Q: What is the target in this pair?

Target sequence: MKIAIPLVHGKLSQHFGHCEEFVLLEIGADNKSIAGKSLHQPPAHEPGVLPRWLGELGADVIIAGGMGRRAQDLFTDNGIKVVVGAAAEAPEKLVTDYLQNTLVVGENYCDH

Starting nanobody: EVQLVESGGGLVQAGGSLRLSCVASGITISGNRMAWYRQPPGNERDWVATIFGSKTFYADSVKGRFTVSRDNAKNTLYLQMNSLEPEDTATYYCWDNPNMIWGQGTLVTVSS

Computed backbone of the complex, before any changes:
């Protein structure tokens, strides 16, 4: 399993479209540990490009702070599960909490 | 009681083809996000291919040579591997995302 997180300054970017990079964390065969980490610069911003690009990298899940409903649908259309409302934490903490089913999420700023 | 069982691995010459099968029991895989991974000798598991509904995604190293497909009536996931190369030598694992379950693996050895 690979989990994508948009980053700014090494932590989750609250604004999905304003991140400097994406990290992909690869989960070990035990479904509990982080077995690998890779950093990727996103392609140029165009509608639908990021969901397809992350799908081509093998992403199964995206953990984000804010994401509009249209963007969420585009991720889901590419088979990527969407988690919104995550805090600006280190990616390893977010993934560990997600895997333990203890990840606390807040409001999605784009929900209004 | 939930199991994924891979089969179809073996020894094959470079340039040859193999078809891997992953038979699921205890779950229905129709519509699930599923993937093939491979673990080369002495290395970590690497993502190979993903299927979700009608959408498929491939690692760059296998794109154009490997095809993932699913037969819902047989509850079976397939990986067609063509133009095999020695670097494709690995244990191949089937993975079901919703249930986070791995198969036992099937060994593919590609000789030059």
């Amino acid at each position: 399993m690979k989990i994508a997180i948009p980053l700014v300054h090494g932590k989750l970017s609250q604004h999905f479209g304003h991140c400097e990079e994406f990290v992909l964390l690869e989960i070990g065969a035990d479904n509990k540990s982080i077995a690998g980490k890779s950093l990727h610069q996103p392609p140029a911003h165009e509608p639908g490009v990021l969901p397809r690009w992350l799908g081509e990298l093998g992403a199964d899940v995206i953990i984000a702070g804010g994401m509009g409903r249209r963007a969420q649908d585009l991720f889901t259309d590419n088979g990527i599960k969407v988690v919104v409302g995550a805090a600006a934490e280190a990616p390893e903490k977010l993934v560990t909490d997600y895997l333990q089913n203890t990840l606390v999420v807040g409001e999605n700023y784009c929900d209004h | 009681e939930v199991q994924l069982v891979e089969s179809g691995g073996g020894l094959v010459q470079a340039g040859g083809s193999l078809r891997l099968s992953c038979v699921a029991s205890g779950i229905t895989i129709s519509g699930n996000r599923m993937a093939w991974y491979r673990q080369p000798p002495g290395n970590e598991r690497d993502w190979v291919a993903t299927i979700f509904g009608s959408k498929t995604f491939y690692a760059d190293s296998v794109k154009g040579r490997f095809t993932v497909s699913r037969d819902n009536a047989k509850n079976t996931l397939y990986l067609q591997m063509n133009s095999l190369e020695p670097e494709d030598t690995a244990t191949y694992y089937c993975w079901d995302n919703p249930n986070m379950i791995w198969g036992q693996g099937t060994l593919v050895t590609v000789s030059s």

A: It is a bacterial protein related to NifB and NifX, which help build nitrogenase's iron-molybdenum cofactor. All structures and binding effects here are computed by a model, and none is measured.

Q: Where is the site?

A: It centers on two target stretches that run from helix into loop, Gly55 to Asp60 and Thr76 to Gly79. Met1, Lys2, Ala29 and Asn31 of the target lie alongside. Both chains are numbered sequentially, so nanobody positions follow no antibody scheme. Every mutation is in the nanobody and is judged against the template, the best design so far.

Q: Is Lys55Arg likely to be harmful to binding?

A: Yes, likely harmful. In CDR2, Lys55 rests against the target's Asp77 and Asn78, while the mutant has no reliable docking position. Arginine keeps the charge, so its broader tip may be what fits poorly.

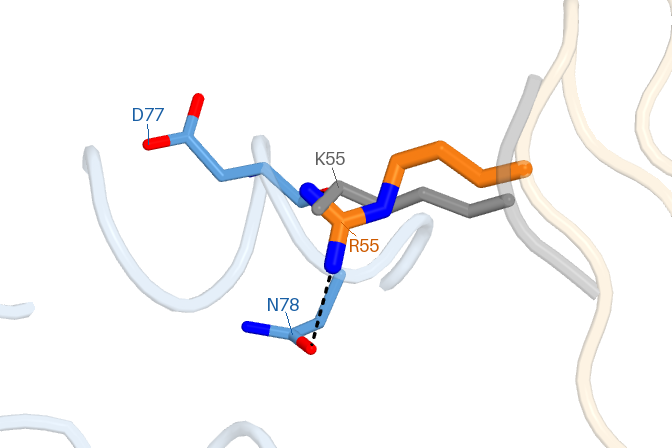
Lys55Arg beside target Asp77 and Asn78, with the old side chain gray, the new one orange and target residues blue. Dashes in these pictures mark polar contacts in a single prediction; the description keeps to bonds found in a majority of the models.

Q: Is the Met100Phe mutant predicted to lose affinity?

A: Yes, affinity is expected to fall. Met100, in CDR3, lies against target Asn31 and hydrogen-bonds to it through its own backbone. The mutant cannot be placed with confidence, perhaps because a rigid ring cannot settle where a flexible chain does.

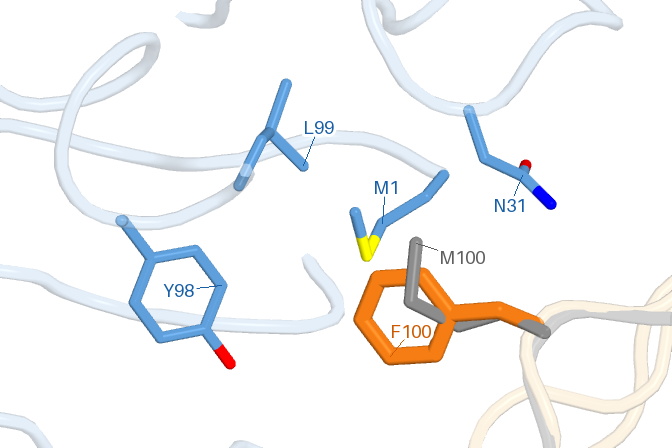
Met100Phe with target Met1, Asn31, Tyr98 and Leu99.

Q: Suppose Arg33Gln were introduced. What would happen to binding?

A: It would probably weaken. Arg33, in CDR1, forms a salt bridge with target Asp60 and hydrogen-bonds to the backbone of Ala59, Asn78 and Gly79. Glutamine can donate hydrogen bonds, but it is shorter and uncharged, and no dependable complex emerges.

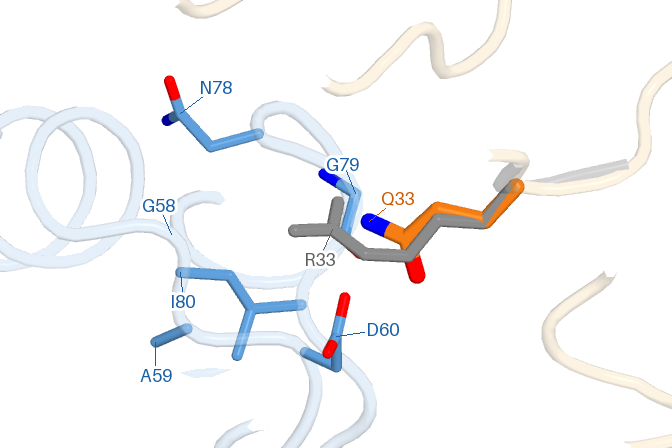
Arg33Gln, overlaid on the template's pose, near target Ala59, Asp60, Asn78 and Gly79.

Q: Is predicted binding gained or reduced with Met100Arg?

A: Reduced. Methionine's contact with target Asn31 gives way to an uncertain binding mode. Arginine is long and flexible too, but its charged end may be costly to bury there.

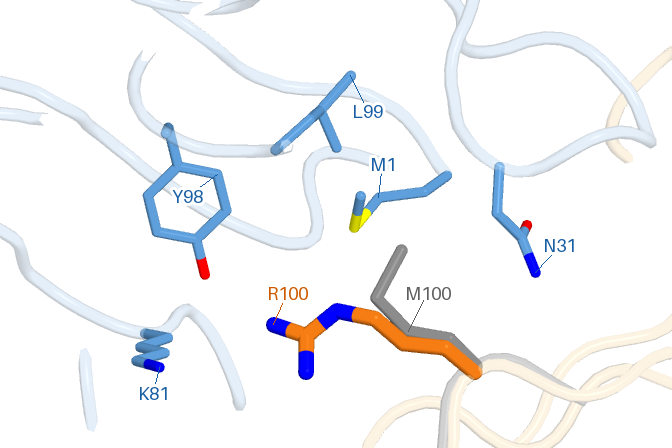
Met100Arg, overlaid on the template's pose, near target Met1, Asn31 and Lys81.

Q: Is Asn97Gln likely to hurt binding?

A: Yes, it likely does. This CDR3 asparagine only grazes target Met1 and Asp60, yet one extra methylene leaves the docking unresolved. Such light contacts do not explain the loss.

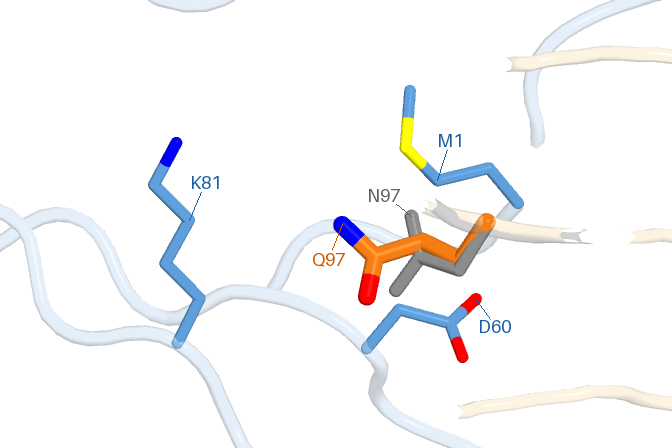
Asn97Gln, overlaid on the template's pose, near target Met1, Asp60 and Lys81.

Q: Does Arg33Ile lose affinity in the model?

A: Yes, modelled affinity is lost, and the mutant's placement is unreliable. Isoleucine's branched hydrocarbon can replace neither the salt bridge to target Asp60 nor the hydrogen bonds to the nearby backbone. This spot appears to need more than hydrophobic bulk.

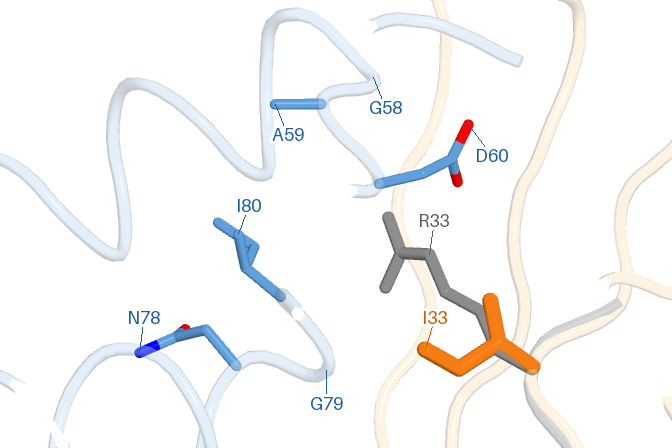
Arg33Ile, overlaid on the template's pose, near target Ala59, Asp60, Asn78 and Gly79.

Q: What would happen to binding with Phe52Leu?

A: It would probably weaken. The nanobody's Phe52, in CDR2, sits on target Gly79, and with leucine no clear arrangement is found. Glycine leaves its backbone exposed, and a flat ring plausibly covers that better than a branched chain.

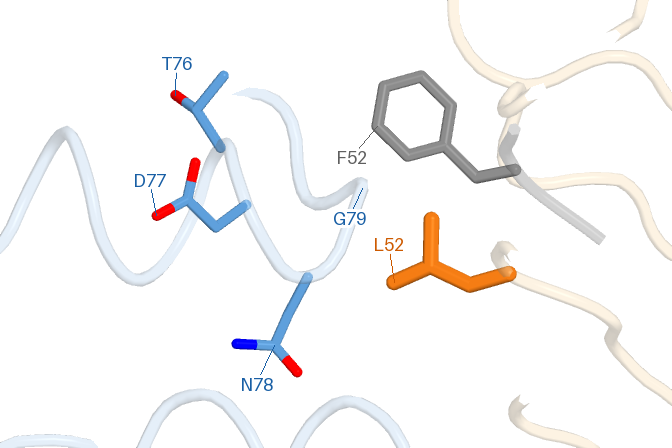
Phe52Leu beside target Thr76, Asp77, Asn78 and Gly79.

Q: Does Trp95Arg raise or reduce expected binding?

A: It reduces it. Trp95, in CDR3, presses against target Met1, whereas the mutant has no trustworthy fit. Trading a broad aromatic surface for a charged chain probably suits methionine poorly.

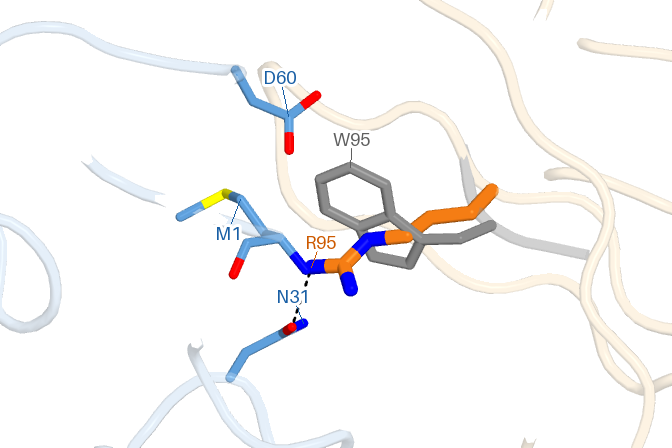
Trp95Arg with target Met1, Asn31 and Asp60.

Q: Is Arg33Glu likely to be harmful?

A: Yes, likely harmful, and the model cannot settle on a complex. In arginine's place, glutamate would bring a negative charge toward target Asp60 and have no hydrogen to donate to backbone carbonyls. Along with glutamine and isoleucine, it suggests that positive charge matters here.

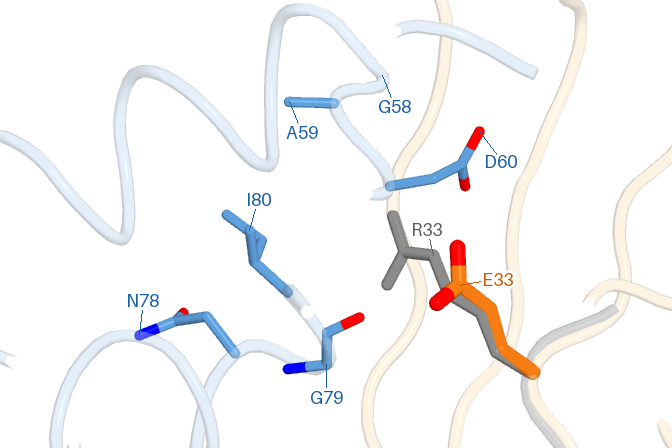
Arg33Glu, overlaid on the template's pose, near target Ala59, Asp60, Asn78 and Gly79.

Q: Is Gly53Lys predicted to lose affinity?

A: No, it shows a large predicted gain and becomes the template. Neither glycine nor lysine at this CDR2 position touches the target consistently, so contacts do not account for it. Replacing glycine might stiffen the loop, or the charge might favor the site's acidic residues from a distance.

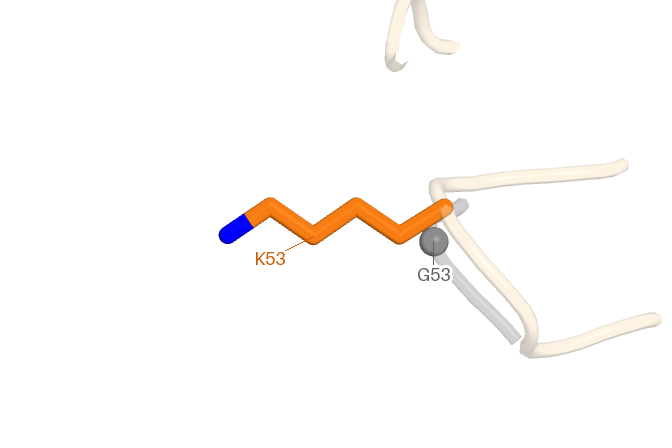
Gly53Lys, with no target residue close enough to be drawn.

Q: Suppose Tyr58Arg were added to that template. What would happen to binding?

A: It would likely improve, and the mutation is carried forward with Gly53Lys. Old and new side chains at this CDR2 position both just brush target Glu56, while the nanobody's Met100 gains a contact with target Met1. Attraction to the glutamate is plausible, but no salt bridge appears.

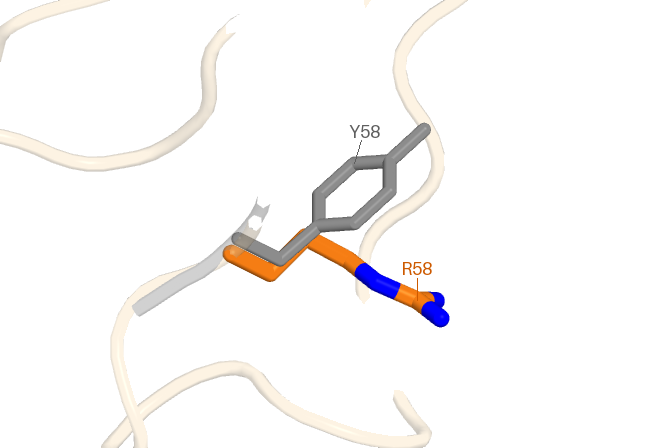
Tyr58Arg, with no target residue near enough to be shown.

Q: Is modelled binding gained or reduced with Phe57Leu?

A: Greatly reduced. Phe57, in CDR2, lies across target Gly55 and Glu56 and reaches Asn78, and the mutant's docking is in doubt. Leucine is also hydrophobic but probably too small to span both stretches of the site.

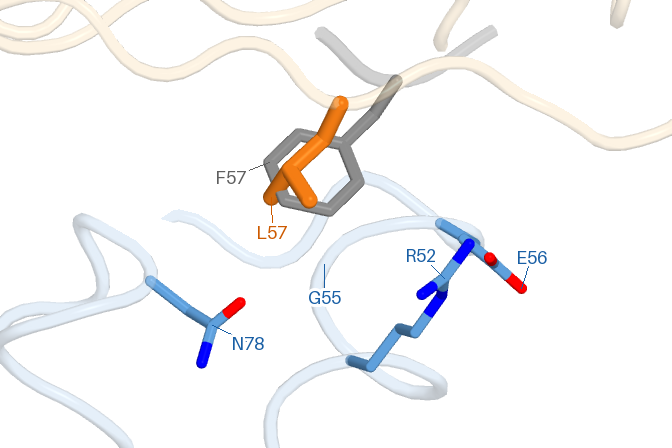
Phe57Leu with target Arg52, Gly55, Glu56 and Asn78.

Q: Is Phe52Tyr likely to harm binding?

A: Yes, likely severely. In this template Phe52 touches target Asn78 and Gly79, but tyrosine keeps only Gly79. The nanobody's Arg33 stops leaning on Gly79, and its Trp95 trades target Met1 and Asp60 for Asn31. The hydroxyl seems to shift the whole fit. Since leucine also fares worse, this position appears to prefer an unsubstituted ring.

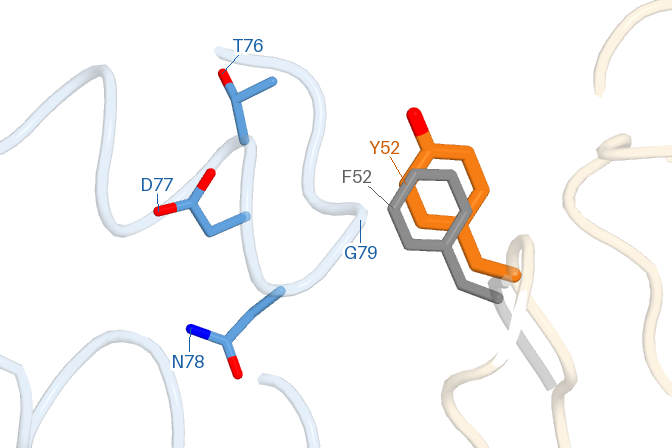
Phe52Tyr beside target Thr76, Asp77, Asn78 and Gly79.

Q: Does the Trp95Val mutant lose predicted affinity?

A: Yes, by a wide margin. Trp95 now covers target Met1 and Asp60, while valine makes no lasting contact. The nanobody's Asn97 picks up those two residues and its Lys55 gains packing against target Asn78, but its Trp102 loses both a hydrogen bond and packing at target Ala29. With arginine also unfavorable, the large aromatic surface looks important.

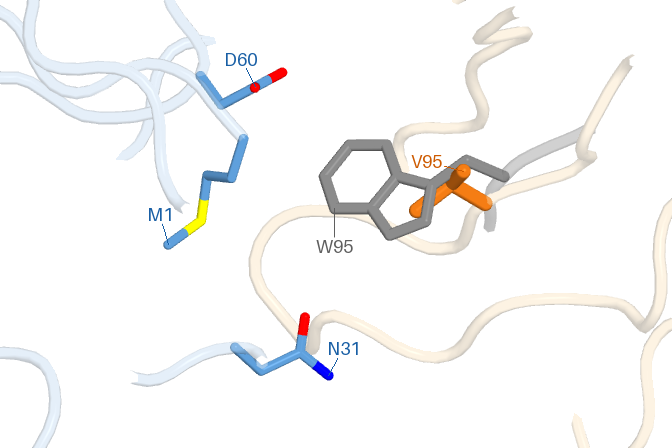
Trp95Val with target Met1, Asn31 and Asp60.

Q: If Met100Gln were introduced, what would happen to binding?

A: It would probably weaken sharply. Met100 nestles against target Met1 and Asn31 in this template, and the mutant has no convincing placement. Glutamine is similar in length but polar. Taken with phenylalanine and arginine, that points to a need for a side chain both flexible and nonpolar.

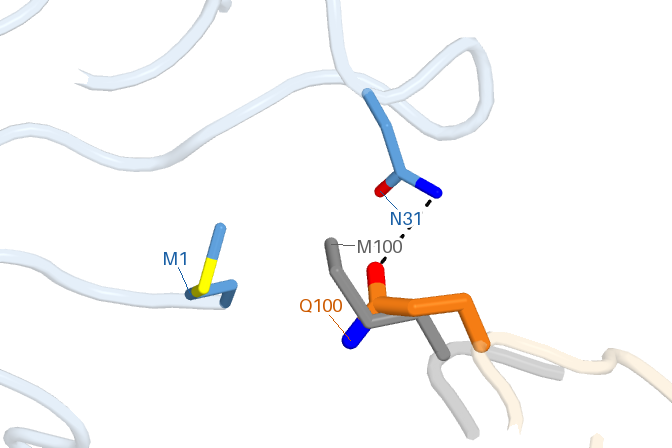
Met100Gln beside target Met1 and Asn31.

Q: Is predicted binding gained or reduced with Arg33Lys?

A: Gained, and this mutant becomes the template. Lysine keeps the salt bridge to target Asp60 and the hydrogen bonds to the backbone of Ala59 and Gly79, though not the one to Asn78. The nanobody's Phe52 gains contact with target Asp77, while its Trp102 loses a hydrogen bond to target Asn31. Lysine is the only replacement tried here that retains the positive charge. Its compact tip may fit better, although the contacts do not clearly explain its advantage.

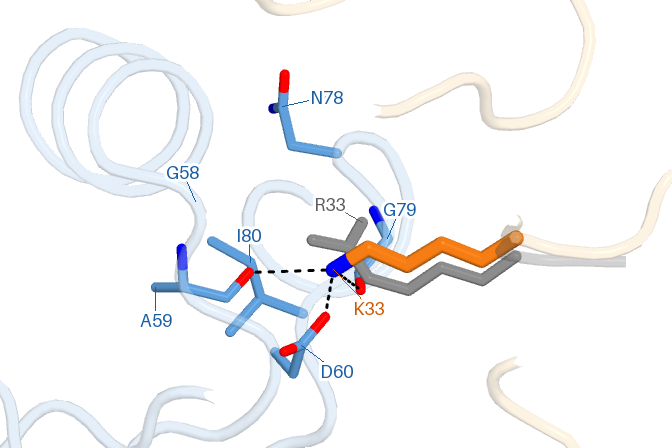
Arg33Lys near target Ala59, Asp60, Asn78 and Gly79.

Q: Which design is best overall?

A: Arg33Lys/Gly53Lys/Tyr58Arg, which is predicted to bind far better than the starting nanobody and has a confidently modelled interface.

Final sequence: EVQLVESGGGLVQAGGSLRLSCVASGITISGNKMAWYRQPPGNERDWVATIFKSKTFRADSVKGRFTVSRDNAKNTLYLQMNSLEPEDTATYYCWDNPNMIWGQGTLVTVSS

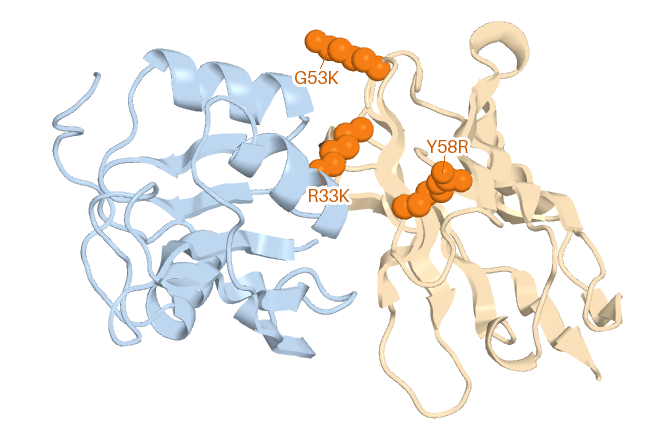
The final complex, with the target pale blue, the nanobody pale orange and side chains that differ from the start as orange spheres.

Q: What does this target want from a binder?

A: The predictions favor a positive charge at nanobody position 33, preferably lysine, facing target Asp60 and the neighboring backbone. Around it they favor nanobody Phe52 over target Asp77 to Gly79, Phe57 over Gly55 and Glu56, Trp95 against Met1 and Asp60, and flexible, nonpolar Met100 against Met1 and Asn31. The nanobody's Lys55 hydrogen-bonds to target Asp77 and Asn78. Its framework contributes through Tyr37, Arg45, Trp47 and Trp102, though none of these is varied.

At the margins, the predictions favor lysine at nanobody position 53 and arginine at 58, despite little or no direct contact. They disfavor removing the charge at 33, replacing the aromatics at 52, 57 and 95 with smaller side chains, and putting a charge at 95 or a polar group or ring at 100. Even the conservative Phe52Tyr, Lys55Arg and Asn97Gln are expected to weaken binding.